Designing a minibinder against SecB

The target is preprotein translocase subunit SecB from Bacteroidota.

Target sequence: MENNKNNLESGFKINNLLLLESTFSRVINVTFDNPEVVQNIDVDVNVSVNENTVVVTEEIKYNQTFNEIQEVSAIIKMVGVFEKFGDSELDLENFGNINGAAIIFPYIREHLTNLTSKAGLGLIIIPPFNFTKKEK

Starting binder: SSSYIIEELAESLESDMELMKTYVLKIKDGDGSKVSKSKLRQVYDIFEEEISAVEFLIDINENYSGDSSLLRKLYKYKEFAEDMRNIVLSLIN

The predicted pose of the binder on its target:
Amino acid sequence: MENNKNNLESGFKINNLLLLESTFSRVINVTFDNPEVVQNIDVDVNVSVNENTVVVTEEIKYNQTFNEIQEVSAIIKMVGVFEKFGDSELDLENFGNINGAAIIFPYIREHLTNLTSKAGLGLIIIPPFNFTKKEK
Amino acid sequence: SSSYIIEELAESLESDMELMKTYVLKIKDGDGSKVSKSKLRQVYDIFEEEISAVEFLIDINENYSGDSSLLRKLYKYKEFAEDMRNIVLSLIN
């Protein structure tokens, strides 16, 4: 009974994915394996909708601090441009904040992991982020 | 062009998996006693996220283009991440 709904389901396509900002710095002597090291990750998502187009701008700020000294800092910002096709009852802004953001996040993680690896910091764990936020 | 972007995202995930694979295999083959269970759990969680990210790309590809070559690549990456997650789990336990 519900089998033919897949032929009529709305979908999204990805029209563009751009890196807007990539900044990274570290001090010469970074502190490792110390319980006083504080890692902070801030995620910011901005969504703009125009007709069938959803523009998702996602920024991640990473800071690593020891004794109030910022030893590692990074800002990665990306924009993804998505376009809806077909009929949809989905809230496009909600799509952008959840699905669009989730598409962009692993790309930002890989970029940051690449930077930290090249900076000689080894594997810095960027934890998964839950974009639903309703499940906190 | 969405197929191209999906492929770039998938290759970015695979690059991250390869870095973490190198880390996991060093632990498995030698010096696993020096790595905290907390760090192993974080690596496990990243593979869980990467599995979910690949599943999301599979859904988009199936709904949008149906590119069978890309789909095969995506399932290969999903299997890779699943295998690595299972290895990490065995190192935690």
């Amino acid at each position: 009974m519900e089998n033919n709904k897949n032929n009529l389901e709305s979908g999204f396509k990805i029209n563009n994915l751009l890196l807007l900002e990539s900044t990274f710095s570290r001090v010469i002597n970074v502190t490792f394996d110390n319980p006083e090291v504080v890692q902070n990750i801030d995620v910011d998502v901005n969504v703009s909708v125009n007709e069938n187009t959803v523009v998702v701008t996602e920024e991640i700020k990473y800071n690593q601090t020891f004794n109030e000294i910022q030893e590692v800092s990074a800002i990665i910002k990306m924009v993804g441009v998505f376009e809806k096709f077909g009929d949809s009852e989905l809230d496009l802004e909600n799509f952008g904040n959840i699905n669009g953001a989730a598409i962009i996040f692993p790309y930002i993680r890989e970029h940051l992991t690449n930077l930290t690896s090249k900076a000689g910091l080894g594997l810095i764990i960027i934890p998964p982020f839950n974009f639903t936020k309703k499940e906190k | 062009s969405s197929s191209y972007i999906i492929e770039e995202l998938a290759e970015s995930l695979e690059s991250d998996m390869e870095l973490m694979k190198t880390y996991v295999l060093k632990i498995k083959d030698g010096d696993g006693s020096k790595v905290s269970k907390s760090k192993l759990r974080q690596v496990y969680d990243i593979f869980e996220e990467e599995i979910s990210a690949v599943e999301f790309l599979i859904d988009i590809n199936e709904n949008y283009s149906g590119d069978s070559s890309l789909l095969r690549k995506l399932y290969k990456y999903k299997e890779f991440a699943e295998d690595m997650r299972n290895i990490v789990l065995s190192l935690i336990n």

All structures and outcomes described here are computational predictions, assessed at the binding interface rather than measured.

1. Is it correct to say that the S90D variant outperforms the starting design in binding the target? Prediction: Incorrect; performance is on par. Position 90 lies in the binder's third helix, where neither serine nor aspartate makes lasting contact with the target, so the added negative charge probably has nothing to act on. The starting design remains the template, the best design so far and the one on which the next variant is built.

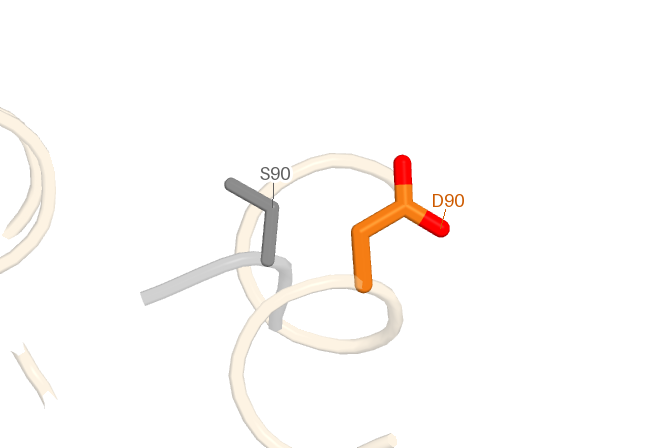
The binder's S90D replacement has no target residue near enough to draw; in the close-ups, old side chains are gray, new ones orange and target residues blue. Each close-up shows one of several predicted models, with close polar atoms joined by dashes; the discussion ignores those that don't recur across predictions.

2. Would dropping N63Q from the panel mean missing a better binder? Prediction: No, it binds about the same. In the binder's second helix, N63 only grazes target E9 and F85. Glutamine carries the same amide one carbon farther out and brushes target G11, F12 and F85, while the binder's neighboring Y64 loses its contact with F85. Trading one set of glancing contacts for another seems to matter little, and the template keeps N63.

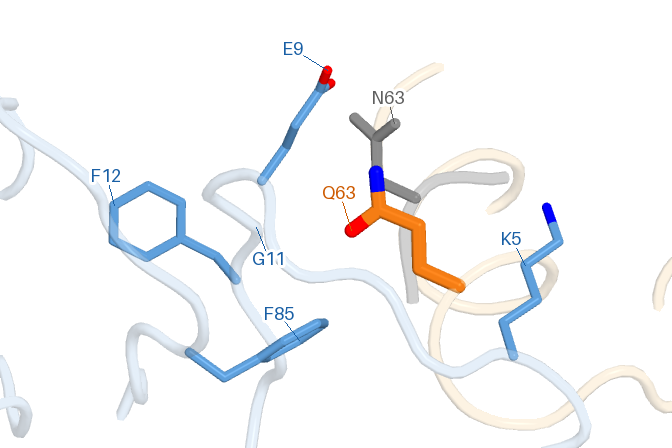
N63Q is shown with target K5, E9, G11, F12 and F85.

3. Does the combination of I6F, E49K and I60E leave binding intact? Prediction: No, it impairs binding severely. In the template, I6 of the first helix lightly touches target I14, and I60 of the second lightly touches target F12. E49, also in the second helix, lies against target F105 and P128 and forms a salt bridge with R109. The variant has no reliable placement on the target. Putting a positive lysine opposite that arginine is a plausible cause, but the three replacements come together and cannot be judged separately. None is kept.

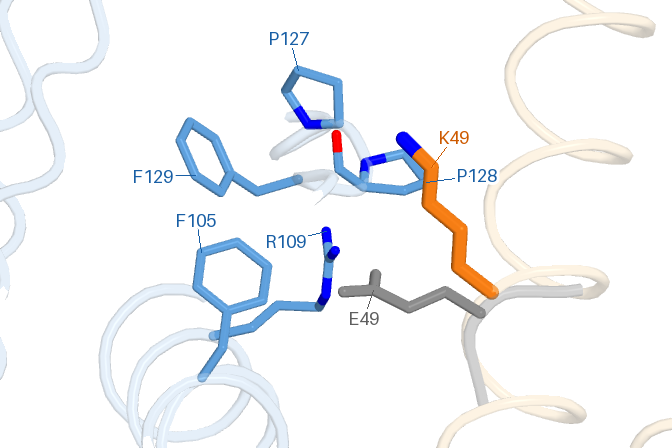
E49K, with the variant overlaid on the template's pose, is shown with target F105, R109, P127, P128 and F129.

4. Say whether Y64I raises binding. Prediction: It doesn't; binding is flat. Y64, in the binder's second helix, rests against target K13 and F85. The smaller isoleucine keeps the contact with K13 and gives up the one with F85. As with N63Q, losing touch with F85 carries no evident cost, which suggests that an aromatic ring is optional here. The template retains Y64.

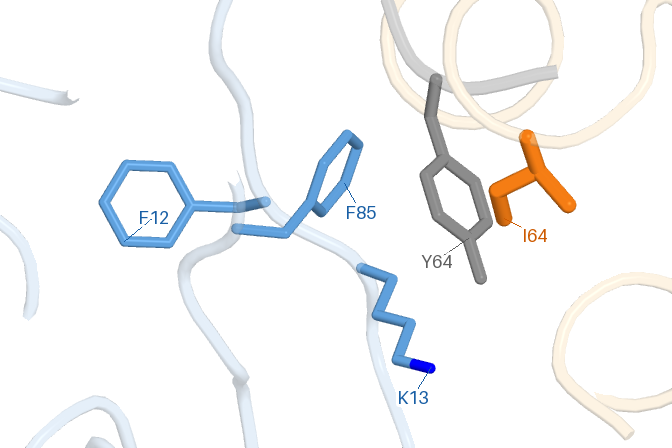
Y64I is shown with target F12, K13 and F85.

5. Is it correct to say that the I46Y variant binds the target better than the template does? Prediction: Incorrect; it underperforms. I46, in the binder's second helix, nestles against target R109 and I125, where a compact hydrocarbon suits both the isoleucine and the nonpolar stem of the arginine. With tyrosine, the binding arrangement becomes uncertain, so no new contacts can be trusted. The long, rigid ring and its hydroxyl may fit this space poorly. I46 stays.

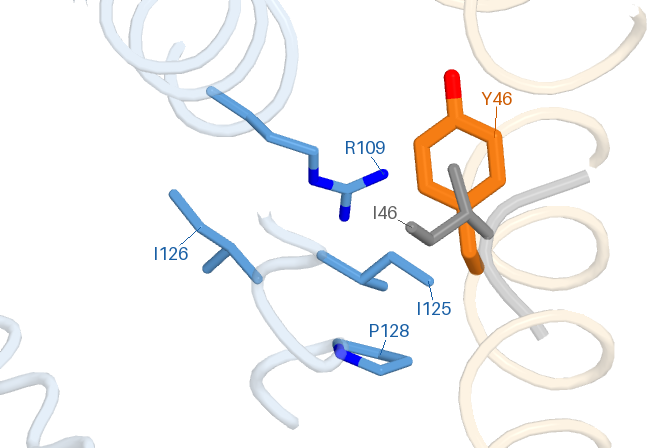
I46Y is shown with target R109, I125, I126 and P128.

6. Suppose Y23V is left off the panel: is a better binder lost? Prediction: No, binding is much the same. Y23, in the binder's first helix, leans on target L123, and valine contacts both L123 and I125. Contacts also appear along the second helix, where binder F56 meets target F95, L57 meets I103 and I60 meets I14. These additions bring no clear benefit, so a longer list of contacts need not mean a better design. This nonpolar patch appears to accept either side chain, and the template keeps Y23.

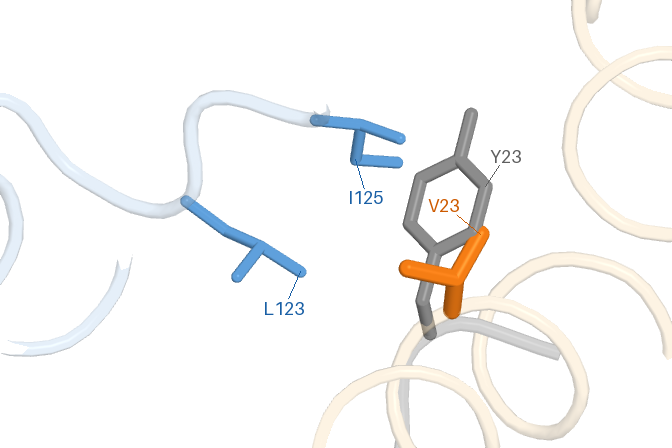
Y23V, with the template overlaid on the variant's pose, is shown with target L123 and I125.

7. Does binding survive L9Y, D45L and E49V together? Prediction: No, it falls sharply. In the template, L9 of the first helix sits against target L17 and Y107, while D45 and E49 of the second both touch target P128. E49 also contacts F105 and pairs with R109. No dependable complex emerges for the variant. Tyrosine may crowd the leucine's site, and valine cannot form the salt bridge, but the share of each replacement is unknown. The template is unchanged.

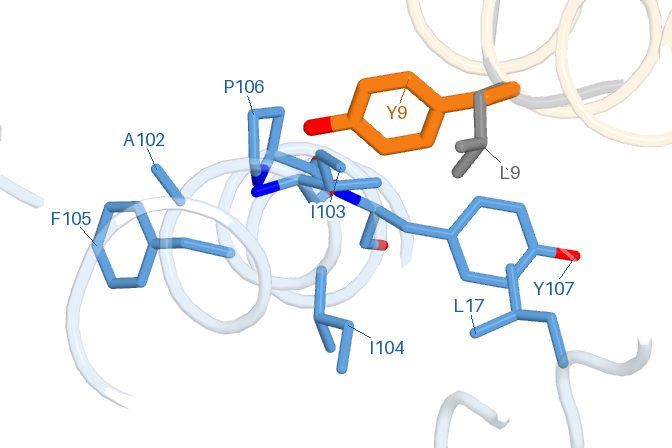
L9Y, with the variant overlaid on the template's pose, is shown with target L17, A102, I103, I104, F105, P106 and Y107.

8. Say whether combining I5N, L9D and Q42L raises binding. Prediction: It doesn't; it lowers it greatly. I5, in the binder's first helix, lies along target strand residues I14, N15 and N16, and L9, one turn on, meets target L17 and Y107. Q42, in the second helix, touches target I125. The variant cannot be placed with any certainty. Burying an amide and a charge where two hydrophobic side chains used to be is probably costly, although a contribution from Q42L cannot be excluded. All three are set aside.

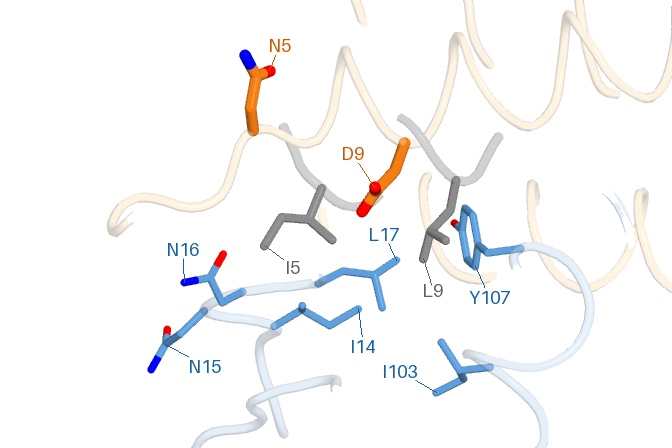
L9D and I5N are shown with target I14, N15, N16, L17, I103 and Y107.

9. Is it correct to say that the L13R variant outperforms the template? Prediction: Incorrect; it underperforms by a wide margin. L13, in the binder's first helix, presses against P106 in a helix of the target. With arginine, no trustworthy binding arrangement is found. This is a single replacement, so the effect belongs to position 13. A likely reason is that the proline ring offers a nonpolar surface with nothing to compensate a long, charged side chain for leaving water. L13 stays.

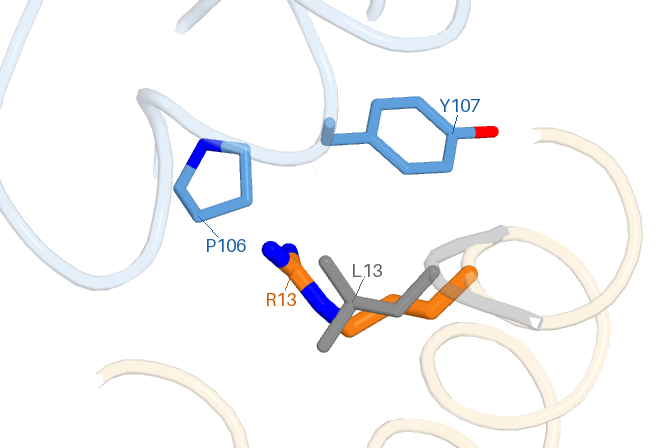
L13R, with the variant overlaid on the template's pose, is shown with target P106 and Y107.

10. Would dropping the variant with L9M, D16L and Q42S mean missing a better binder? Prediction: Yes, keep it; it binds far better. In the binder's first helix, the flexible M9 preserves leucine's contacts with target L17 and Y107 and also reaches I14. D16 touches only target E110, an acid beside an acid, whereas L16 spreads across target R109, E110 and T113. It plausibly removes a repulsion while covering the nonpolar parts of those side chains. In the second helix, S42 gives up glutamine's contact with target I125 and just skims P127 and P128. Elsewhere, binder I60 gains target K13, while binder I5, E49 and Y64 lose their contacts with target I14, F105 and F85, respectively. No one replacement can be credited, and all three pass into the new template.

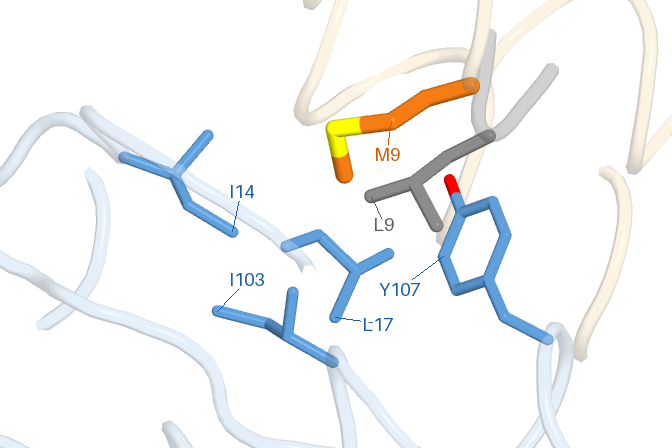
L9M is shown with target I14, L17, I103 and Y107.

11. Does I5L leave binding intact? Prediction: Yes, and it improves it. In the current template, I5 only brushes target N15 and N16. Leucine settles against both and restores the contact with target I14, although binder I60 no longer rests on target K13. The two side chains are equal in size, but leucine branches farther from the backbone, which may let it reach the strand more fully. It also tends to suit a helix better. L5 joins the template.

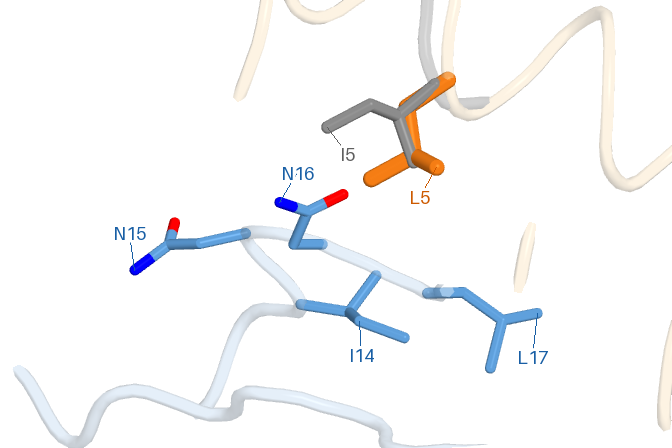
I5L is shown with target I14, N15, N16 and L17.

12. Say whether E49G raises binding. Prediction: It doesn't; it lowers it. Binder E49 forms the salt bridge with target R109 and lies against P128. Glycine, having no side chain, keeps neither interaction, and a renewed contact between binder I60 and target K13 does not make up the difference. The lost charge pair is a likely cause, and glycine may also loosen the second helix. The template keeps E49.

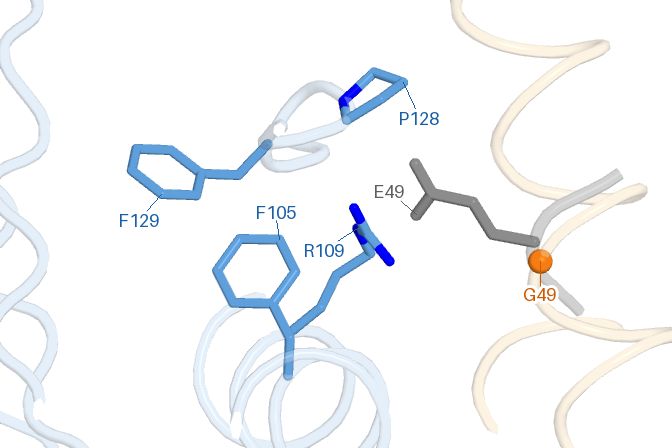
E49G is shown with target F105, R109, P128 and F129.

13. Is it correct to say that the I60Q variant outperforms the template? Prediction: Correct; it binds better. I60, in the binder's second helix, makes only slight contact with target I14. Glutamine forms hydrogen bonds to the backbone of target F12 and I14 and lies against K13 and I14, while binder Y64 gains a contact with F12. An amide can both donate and accept hydrogen bonds, so it probably satisfies exposed backbone groups of this strand in a way that isoleucine cannot. The glutamate tried here earlier lacks that donor, though it was never tested alone. Q60 is carried forward.

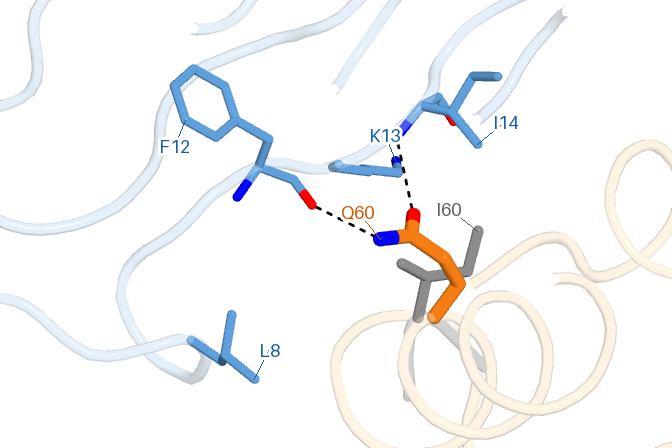
I60Q is shown with target L8, F12, K13 and I14.

14. If I46Q comes off the panel, does a better binder go with it? Prediction: No, drop it; binding declines steeply. In this template, binder I46 fits among target R109, I125 and P128. With glutamine, the complex is too uncertain for its contacts to be read. The amide that suits position 60 would here face a largely nonpolar surface. Taken with I46Y, this suggests that the site prefers a compact, fully hydrophobic side chain. I46 remains.

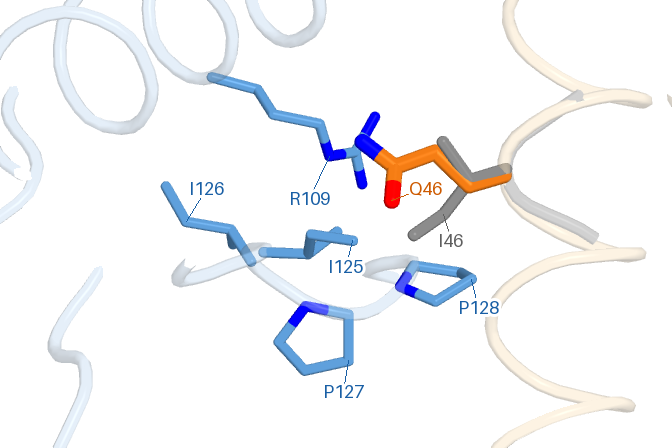
I46Q, with the variant overlaid on the template's pose, is shown with target R109, I125, I126, P127 and P128.

15. Does E49D leave binding intact? Prediction: No, it impairs it badly. Aspartate keeps the binder's negative charge and the contact with target P128, but the salt bridge to target R109 disappears and the binder shifts on the target. Being one carbon shorter than glutamate, it probably cannot reach the arginine from the same place. Both single replacements at this position break the bridge, though the contacts do not explain why aspartate costs more than glycine does. E49 stays in the template.

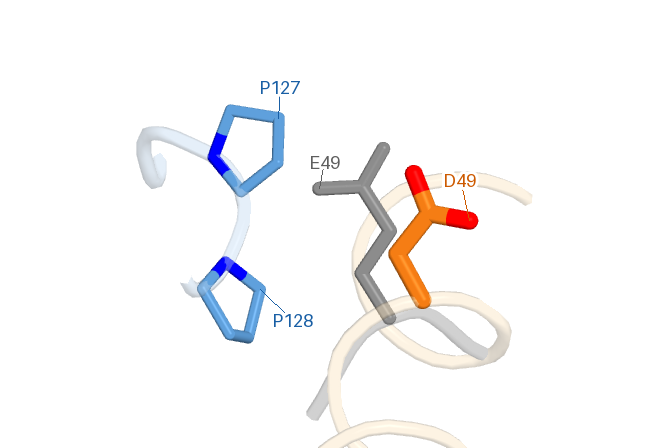
E49D, with the template overlaid on the variant's pose, is shown with target P127 and P128.

16. Say whether L5F, M9L and S42R together raise binding. Prediction: They don't; they lower it drastically. In the template, binder L5 lies along target I14, N15 and N16, M9 contacts I14, L17 and Y107, and S42 skims P127 and P128. The variant finds no convincing position on the target. Phenylalanine may be too bulky beside the strand, and arginine too large beside the prolines. Leucine at position 9 is compatible with a bound arrangement in the starting design, but its part here cannot be separated from the others. None is kept.

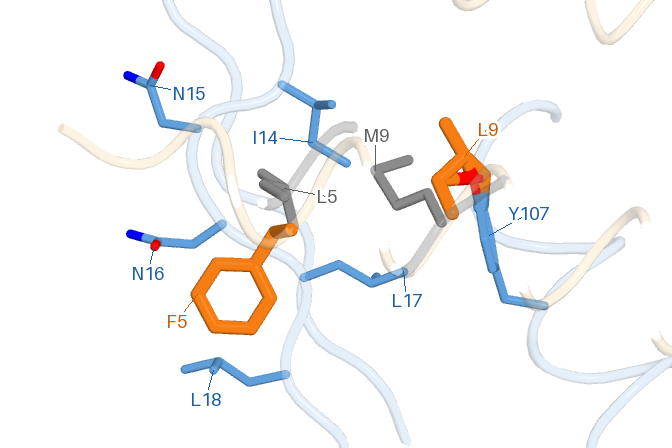
L5F and M9L are shown with target I14, N15, N16, L17, L18 and Y107.

The best design overall is the template from variant 13, carrying I5L, L9M, D16L, Q42S and I60Q. It is predicted to bind far better than the starting design, with a confidently modelled interface.

Final binder: SSSYLIEEMAESLESLMELMKTYVLKIKDGDGSKVSKSKLRSVYDIFEEEISAVEFLIDQNENYSGDSSLLRKLYKYKEFAEDMRNIVLSLIN

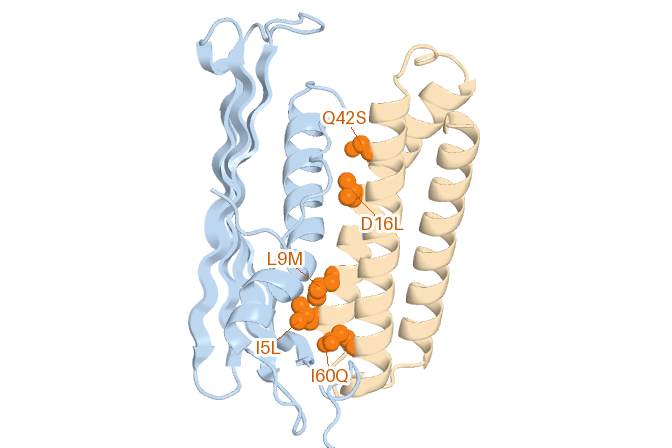
The whole final complex is shown with the target in pale blue, the binder in pale orange and the side chains that differ from the start as orange spheres.

What, then, does this target want from a binder? Along the first helix, the predictions favor a row of medium-sized hydrophobic side chains: L5 against target I14, N15 and N16, M9 against I14, L17 and Y107, L13 beside Y107, and L16 across R109, E110 and T113. The support for M9 and L16 comes only from their joint introduction with S42. Binder S12, L19, M20 and Y23 extend this face over target Y107, T113, I125 and L123, and S15 adds a hydrogen bond to target E110, though of these only position 23 is varied.

On the second helix, the predictions favor a compact hydrophobe at 46 among target R109, I125 and P128, a glutamate at 49 long enough to pair with R109, and a glutamine at 60 to bond with the backbone of target F12 and I14. Binder F56, left untested, covers target I14 and I103. Positions 23, 63, 64 and 90 each accept the one alternative tried, with no predicted gain.

The predictions argue against arginine at 13, tyrosine or glutamine at 46, and shortening or removing the side chain at 49, even when its charge is kept. With less certainty, because the replacements come in groups, they also discourage polar or aromatic residues at 5 and 9 and a positive charge facing target R109.